The target is the protein component of ribonuclease P from Bacillota, part of the enzyme that trims precursor tRNAs. The site covers a highly charged C-terminal helix, the tail after it, and neighbouring loop and strand residues.

Target sequence: MKKEYRIKKNEDFQTIIKDKKSVANRKFVIYYKVNDCHLKVGISVSKKLGNAVVRNKTKRQVRMMVHDVFDKTQKMDFIVIVRNKFLESSYKDNIEDLKYLYDKINKRMEK

Starting antibody Fv: VH: QVQLVQSGAEVKKPGASVKVSCKASGYTFTKYFMHWVRQAPGQGLEWMGRIDPDDSDTKYAPRLQDRVTMTRDTSTSTVYMELSSLRSEDTAVYYCARLDFSGTDYWGQGTTVTVSS VL: DVVMTQSPLSLPVTLGQPASISCKSSQSLLGRNGVTYLNWFQQRPGQSPRRLIYWASNRASGVPDRFSGSGSGTDFTLKISRVEAEDVGVYYCMQTVQSPYTFGQGTRLEIK

Predicted starting complex, target first:
């Protein structure tokens, strides 16, 4: 996932989370906000989920899933927060849960 | 591989009800919306509604909302569409479809419902 | 309801030649997130429909690259760069910007 599609600054994370628009399941919480640019995605993995090796592996997996699932042209900010059930589940089950929440958000974007 | 298998053809009289089933396999049933679309003979496609199998949340086309009910059974991975107070203009092929917002789609084989007096 | 109007309704085409189908909506299909909620479906004779294009211009998985979608707002076009025998069927546009979701009338593509 290229730098232009990443949200890195904590201030930017907090701005999106403060808007309080989210969907959730056992694997993820996704905050979202309309923007005027293109896709922007931030990924958050709590220190409670594991050591640095586990957290970095988790971030890499989620970036791959976002690359495969999220459309780069949409004008949306997303913050993807990983929950503990993610670690207990296969890549296939996790990407399905990510796609499900993404589709829920897209449905909310209907007029 | 994803499959949607529908129940067999039905012949009904006006005023009766019909319940069509759609059994899903090859994916996690509760993680994708299911839609119903019908097609009268020689006509185009008409969206009837959709159900979220996770929580049974439904949305129906307003023209049909008084007569259509969509339900699901997670233990059998099956969605049902029931249409009541049938009229001759309800004669159609009825499709269930998994229509993801992005990417590919999957359709059942269709169920012919004939309403005749 | 959003009315979807296709033209032409019948489209005879010579094998190997391009084809173009127009779809016009009574309202903008542009969502708040910058996405255009316009789909194209193909229904071959005796078969269930299948999606070719989603979000106006994205090809669905497994759809040949001779199919392309374009347009914005209320005016949309499906193009087939070189028509093949297997392309015979009826093509529908469909909006998912608001409920009820609605289809165009269909365009019957035939080989002449």
């Amino acid at each position: 996932m290229k730098k232009e599609y990443r949200i890195k600054k904590n201030e930017d994370f907090q701005t999106i989370i403060k808007d309080k628009k989210s969907v959730a399941n056992r694997k993820f919480v996704i905050y979202y906000k309309v923007n005027d640019c293109h896709l922007k995605v931030g990924i958050s993995v709590s220190k409670k989920l594991g050591n640095a090796v586990v957290r970095n592996k988790t971030k890499r997996q989620v970036r791959m899933m976002v690359h495969d699932v999220f459309d780069k042209t949409q004008k949306m900010d997303f913050i993807v927060i990983v929950r503990n059930k993610f670690l207990e589940s296969s890549y296939k089950d996790n990407i399905e849960d990510l796609k499900y929440l993404y589709d829920k958000i897209n449905k909310r974007m209907e007029k | 591989q994803v499959q949607l298998v529908q129940s067999g053809a039905e012949v009904k009289k006006p005023g009766a009800s019909v319940k069509v089933s759609c059994k899903a396999s090859g994916y996690t049933f509760t993680k994708y919306f299911m839609h119903w679309v019908r097609q009268a003979p020689g006509q185009g496609l008409e969206w009837m509604g959709r159900i979220d199998p996770d929580d049974s949340d439904t949305k129906y086309a307003p023209r049909l909302q008084d007569r259509v009910t969509m339900t699901r059974d997670t233990s059998t991975s099956t969605v049902y569409m029931e249409l009541s107070s049938l009229r001759s203009e309800d004669t159609a092929v009825y499709y269930c479809a998994r229509l993801d917002f992005s990417g590919t789609d999957y359709w059942g084989q269709g169920t012919t419902v004939t309403v005749s007096s | 309801d959003v009315v979807m109007t296709q033209s032409p309704l019948s489209l005879p085409v010579t094998l190997g030649q391009p084809a173009s189908i127009s779809c016009k909506s009574s309202q903008s299909l542009l969502g708040r997130n910058g996405v255009t909620y316009l789909n194209w479906f193909q229904q071959r004779p005796g078969q269930s429909p299948r999606r070719l294009i989603y979000w106006a211009s994205n090809r669905a998985s497994g759809v040949p690259d001779r199919f392309s979608g374009s347009g914005s707002g209320t005016d949309f076009t499906l193009k087939i760069s070189r028509v093949e025998a297997e392309d015979v069927g009826v093509y529908y546009c469909m909006q998912t910007v608001q409920s009820p979701y609605t289809f165009g009338q269909g365009t019957r593509l035939e080989i002449k």

Binder residues carry H: or L: for the heavy or light chain, target residues have no prefix, and numbering is sequential along each chain. Nothing here is measured: structures and outcomes alike are computed predictions. Each step modifies the reference, the best design so far, and only improvements carry forward.

Q: Is changing H:phenylalanine 33 to aspartate and L:valine 35 to histidine favourable for binding?

A: No, it is predicted to be very unfavourable. In the reference, H:Phe33 rests against Lys107 and L:Val35 against Gln74. The variant has no reliable pose. Losing nonpolar packing may be the cause, but the two effects cannot be separated.

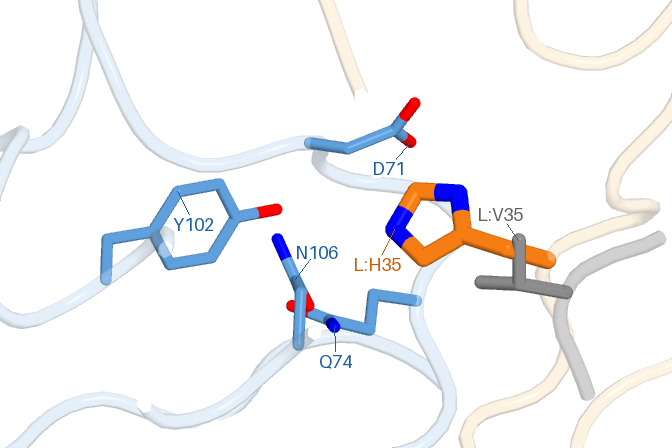
L:valine 35 to histidine near Gln74 and Tyr102, with the old side chain gray, the new one orange and target residues blue. The close-ups each come from a single predicted structure, whose polar contacts are dashed; the text follows the consensus of the predictions, so the two can differ.

Q: Would you estimate that L:asparagine 33 to isoleucine improves, impairs or maintains binding?

A: It is expected to impair binding severely. L:Asn33, in CDR-L1, lies against Met76 and Met109 and shares a backbone hydrogen bond with Lys75. With isoleucine the binder cannot be placed confidently, perhaps because the branched side chain disfavours the loop shape behind that bond.

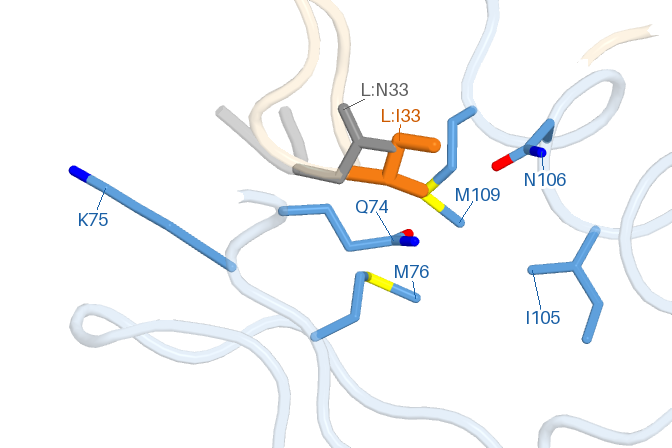
L:asparagine 33 to isoleucine, overlaid on the reference pose near Lys75, Met76 and Met109.

Q: Is binding worse after L:glycine 31 to alanine and L:tyrosine 37 to phenylalanine?

A: No, predicted binding is better, and this becomes the reference. L:Gly31 has no steady contact and L:Tyr37 only grazes Asn106 and Met109, whereas both replacements pack against Met109. L:Arg32 trades a hydrogen bond to the Arg108 backbone for one to the Met109 backbone. A more nonpolar surround plausibly suits the methionine, though neither substitution earns the credit alone.

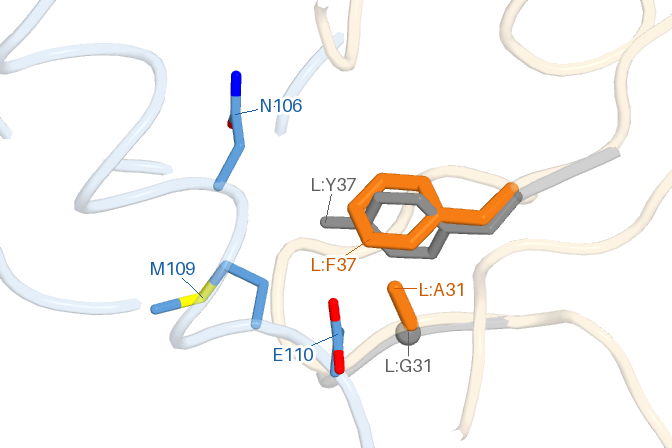
L:glycine 31 to alanine and L:tyrosine 37 to phenylalanine beside Asn106, Met109 and Glu110.

Q: Could you say whether L:tyrosine 101 to glutamate favours binding?

A: It is predicted to be unfavourable. This CDR-L3 tyrosine hydrogen-bonds to Lys107 and Glu110 and leans on the latter. Glutamate loses those contacts and brings a negative charge near Glu110, probably adding repulsion.

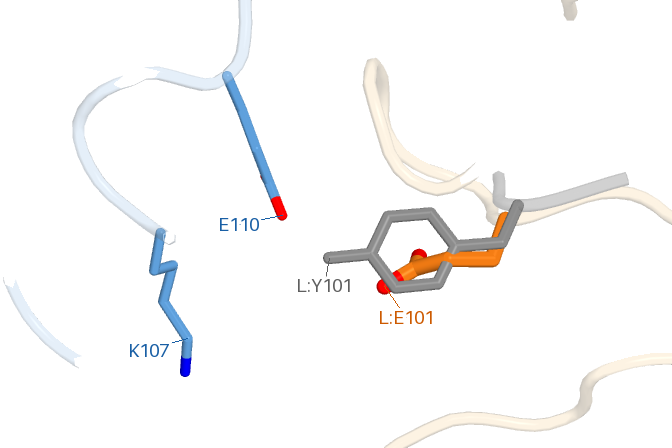
L:tyrosine 101 to glutamate beside Lys107 and Glu110.

Q: Should H:phenylalanine 33 to tyrosine with L:glycine 34 to alanine improve, impair or maintain binding?

A: The prediction is a large impairment. H:Phe33 contacts Lys107 and L:Gly34 just brushes Lys75, while the variant's placement is uncertain. The added hydroxyl may fit poorly, or the light-chain loop may need glycine's flexibility.

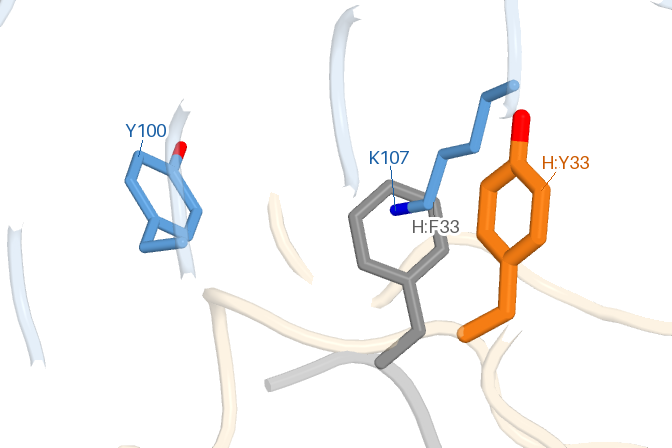
H:phenylalanine 33 to tyrosine beside Tyr100 and Lys107.

Q: Does the design bind worse after L:asparagine 33 to arginine and L:tyrosine 101 to glutamate?

A: Yes, it is modelled as far worse, with no dependable pose. The original residues engage Lys75, Met76 and Met109, and Lys107 and Glu110, respectively. The glutamate alone does less harm, suggesting that bulky arginine fits badly in place of L:Asn33.

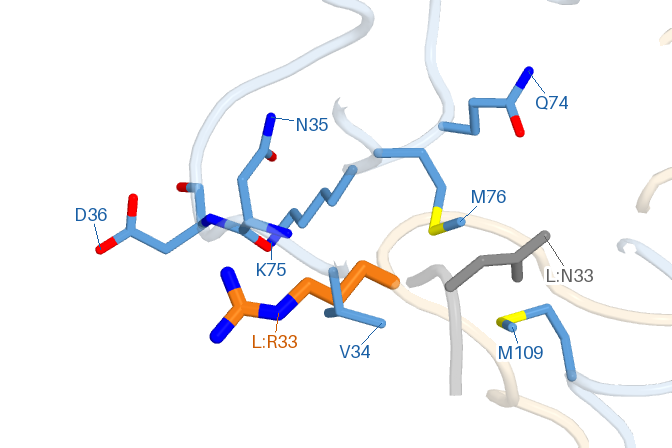
L:asparagine 33 to arginine, overlaid on the reference pose near Lys75, Met76 and Met109.

Q: Is L:valine 97 to lysine with L:tyrosine 101 to glutamate a favourable change?

A: No, the computed effect is strongly unfavourable. L:Val97 sits against Lys111, their backbones hydrogen-bonded. The variant lacks a convincing pose and fares worse than the glutamate alone, possibly because Lys111 repels the new lysine.

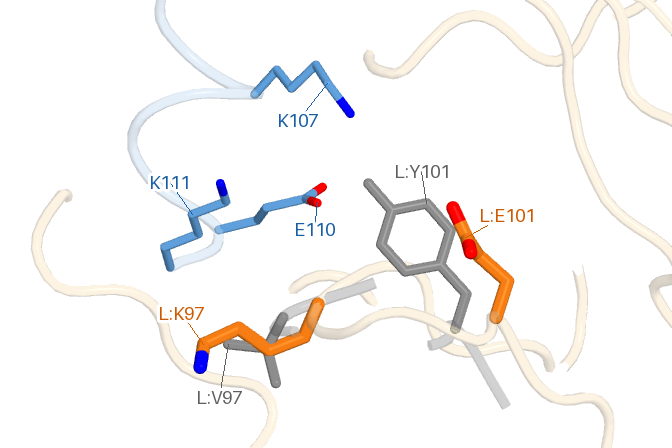
L:valine 97 to lysine and L:tyrosine 101 to glutamate near Lys107, Glu110 and Lys111.

Q: How would you expect H:aspartate 54 to valine and L:alanine 31 to valine to affect binding?

A: They impair predicted binding, and the pose changes. Where L:Ala31 meets Met109, L:Val31 meets Tyr91. H:Asp54 skims Tyr100, whereas H:Val54 skims Arg26 and Lys85. Valine may be too bulky beside Met109, although this step does not isolate it.

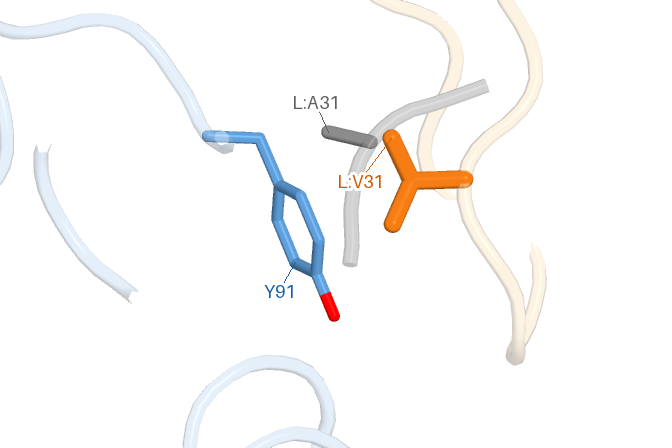
L:alanine 31 to valine near Tyr91, with the old binder overlaid on the new pose.

Q: Is the binder worse after L:serine 28 to glycine and L:tyrosine 54 to phenylalanine?

A: No, it is predicted to bind about the same, so the reference stays. L:Ser28 hydrogen-bonds to Lys111 through its backbone, which glycine also does. The framework residue L:Tyr54 makes only marginal contact with Asp71, as does its replacement.

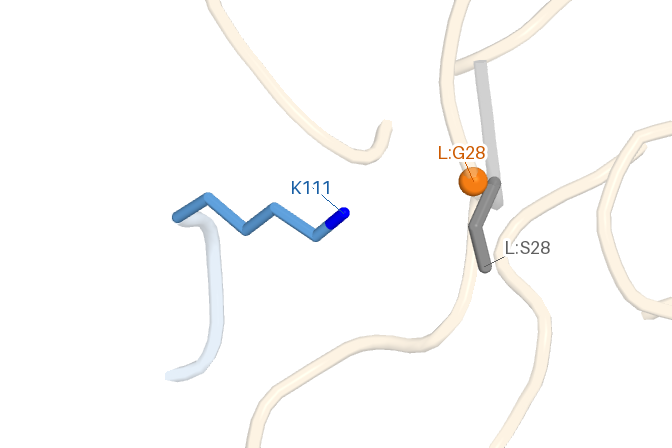
L:serine 28 to glycine beside Lys111.

Q: Would H:aspartate 54 to lysine with L:asparagine 33 to isoleucine favour binding?

A: No, the prediction is highly unfavourable, and no clear pose emerges. H:Asp54 is peripheral, while L:Asn33 holds Lys75, Met76 and Met109. The isoleucine is already very damaging alone, so this step says little about the lysine.

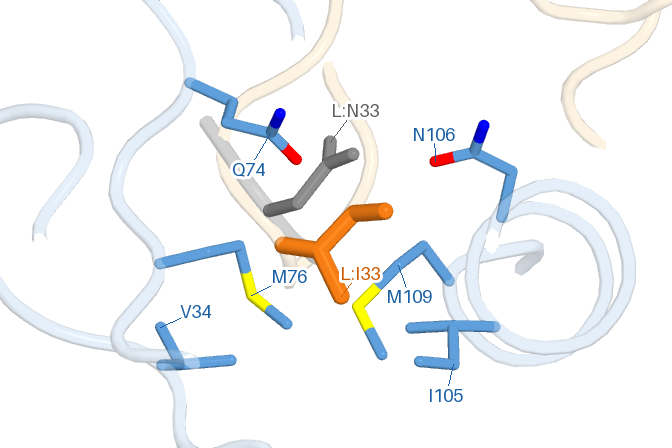
L:asparagine 33 to isoleucine, superposed on the reference pose near Gln74, Met76 and Met109.

Q: Do L:threonine 96 to serine and L:valine 97 to leucine improve, impair or maintain binding?

A: They are expected to impair it. Both positions keep their contacts, faint with Glu110 and close with Lys111 respectively. However, L:Ser28 loses its hydrogen bond to Lys111, and L:Arg32 loses those to Met109 and Glu110. These conservative changes may shift the target's tail relative to CDR-L1.

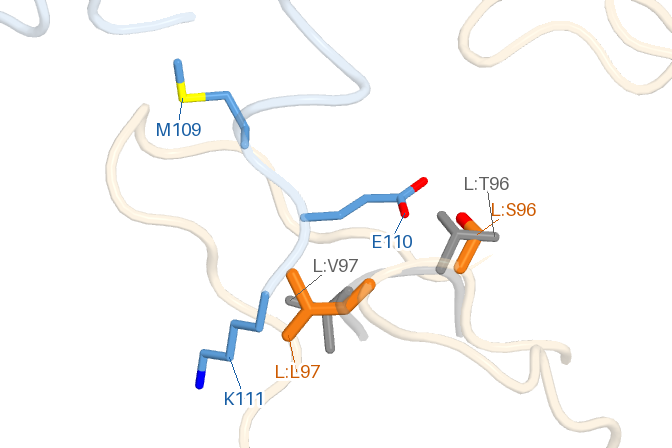
L:threonine 96 to serine and L:valine 97 to leucine near Met109, Glu110 and Lys111.

Q: Is binding worse with L:alanine 31 to leucine and L:valine 97 to histidine?

A: Yes, computed binding is much worse. L:Ala31 and L:Val97 fit against Met109 and Lys111. Larger residues may crowd the tail, but there is no trustworthy pose to confirm this.

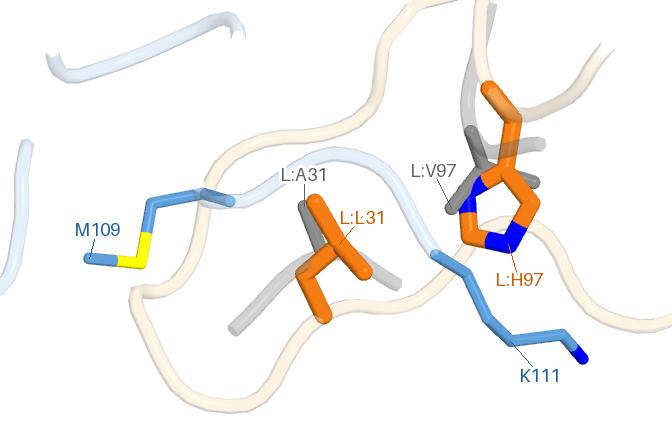
L:alanine 31 to leucine and L:valine 97 to histidine near Met109 and Lys111.

Q: Are H:phenylalanine 101 to aspartate and L:tyrosine 101 to arginine favourable together?

A: No, they are modelled as very unfavourable, leaving the pose unresolved. H:Phe101, in CDR-H3, covers Asn106, Lys107 and Glu110, and L:Tyr101 hydrogen-bonds to the last two. The new charges could in principle pair with Lys107 and Glu110, but apparently do not make up for losing both rings.

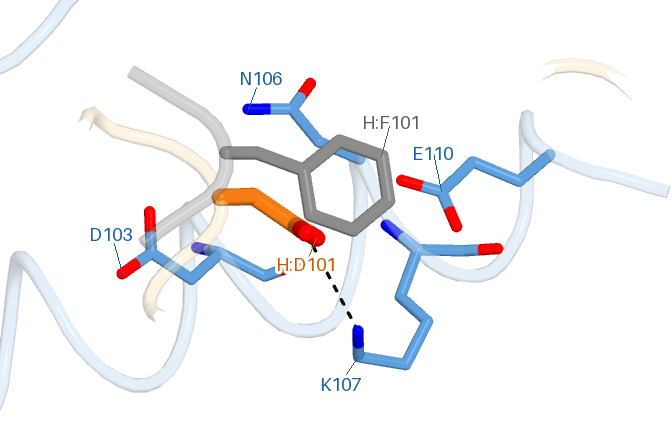
H:phenylalanine 101 to aspartate among Asp103, Asn106, Lys107 and Glu110.

Q: What is your estimate for H:lysine 31 to tyrosine with L:arginine 32 to lysine?

A: Predicted binding improves, and this becomes the reference. H:Lys31, in CDR-H1, forms a salt bridge with Asp97 but sits near the positive Lys27. Tyrosine hydrogen-bonds to Asp97 and packs against Glu96 as well as Tyr100. L:Lys32 keeps arginine's Met109 contacts but loses its bond to the Glu110 backbone. H:Tyr32 and H:Phe101 gain contacts with Asp103. Relief of repulsion may help, though either substitution could contribute.

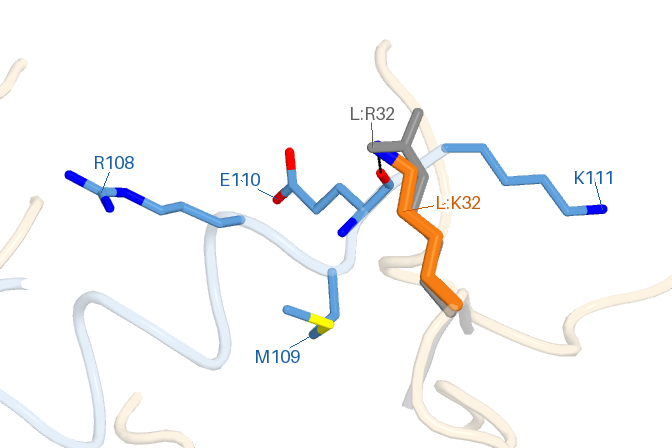
L:arginine 32 to lysine beside Arg108, Met109, Glu110 and Lys111.

Q: Does H:phenylalanine 101 to lysine give a worse binder than the reference?

A: No, it is predicted to bind better and is kept. Lysine preserves the backbone hydrogen bond to Asp103 and the packing against Asn106 and Lys107. It no longer rests on Asp103 but reaches Glu110 and forms a salt bridge. Its long carbon chain seems to stand in for the ring, and the charge pair may outweigh hydrogen bonds lost elsewhere to Glu96 and Asp71.

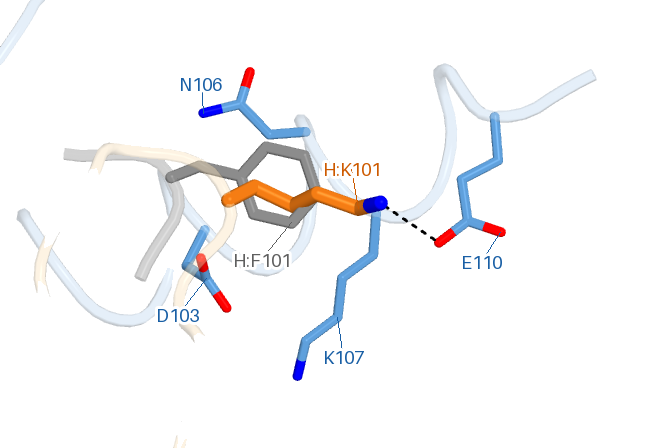
H:phenylalanine 101 to lysine among Asp103, Asn106, Lys107 and Glu110.

The best design carries H:Tyr31, H:Lys101, L:Ala31, L:Lys32 and L:Phe37. It is predicted to bind far better than the start, with a confidently modelled interface.

Final sequence: VH: QVQLVQSGAEVKKPGASVKVSCKASGYTFTYYFMHWVRQAPGQGLEWMGRIDPDDSDTKYAPRLQDRVTMTRDTSTSTVYMELSSLRSEDTAVYYCARLDKSGTDYWGQGTTVTVSS VL: DVVMTQSPLSLPVTLGQPASISCKSSQSLLAKNGVTFLNWFQQRPGQSPRRLIYWASNRASGVPDRFSGSGSGTDFTLKISRVEAEDVGVYYCMQTVQSPYTFGQGTRLEIK

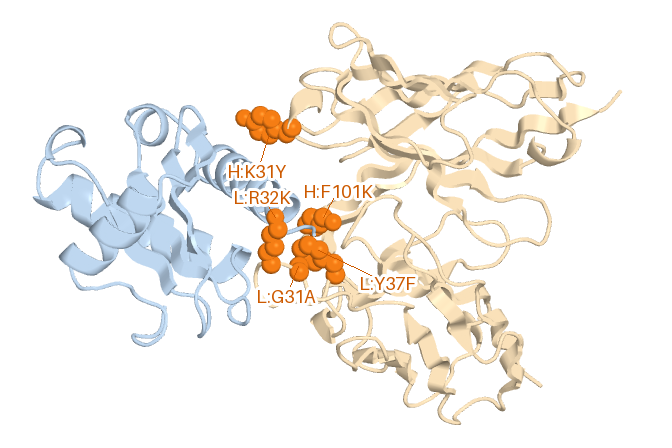
The final complex, with the target pale blue, the binder pale orange and changed side chains as orange spheres.

The predictions favour a binder that surrounds Met109 with nonpolar surface, using a small L:Ala31 and an aromatic L:Phe37, while L:Lys32 bonds to its backbone. They favour keeping L:Asn33 against Lys75 and Met76, a compact L:Val97 against Lys111, and the hydrogen-bonding ring of L:Tyr101 at Glu110. Along the helix, the preferred design places a neutral, polar aromatic, H:Tyr31, by Asp97 and Tyr100, retains H:Phe33 on Lys107, and extends a long, positive H:Lys101 to Glu110.

They argue against an acid beside Glu110 and against isoleucine or arginine in place of L:Asn33. Enlarging L:Ala31 or L:Val97, or making H:Phe33 more polar, also looks risky, although that evidence comes only from paired substitutions.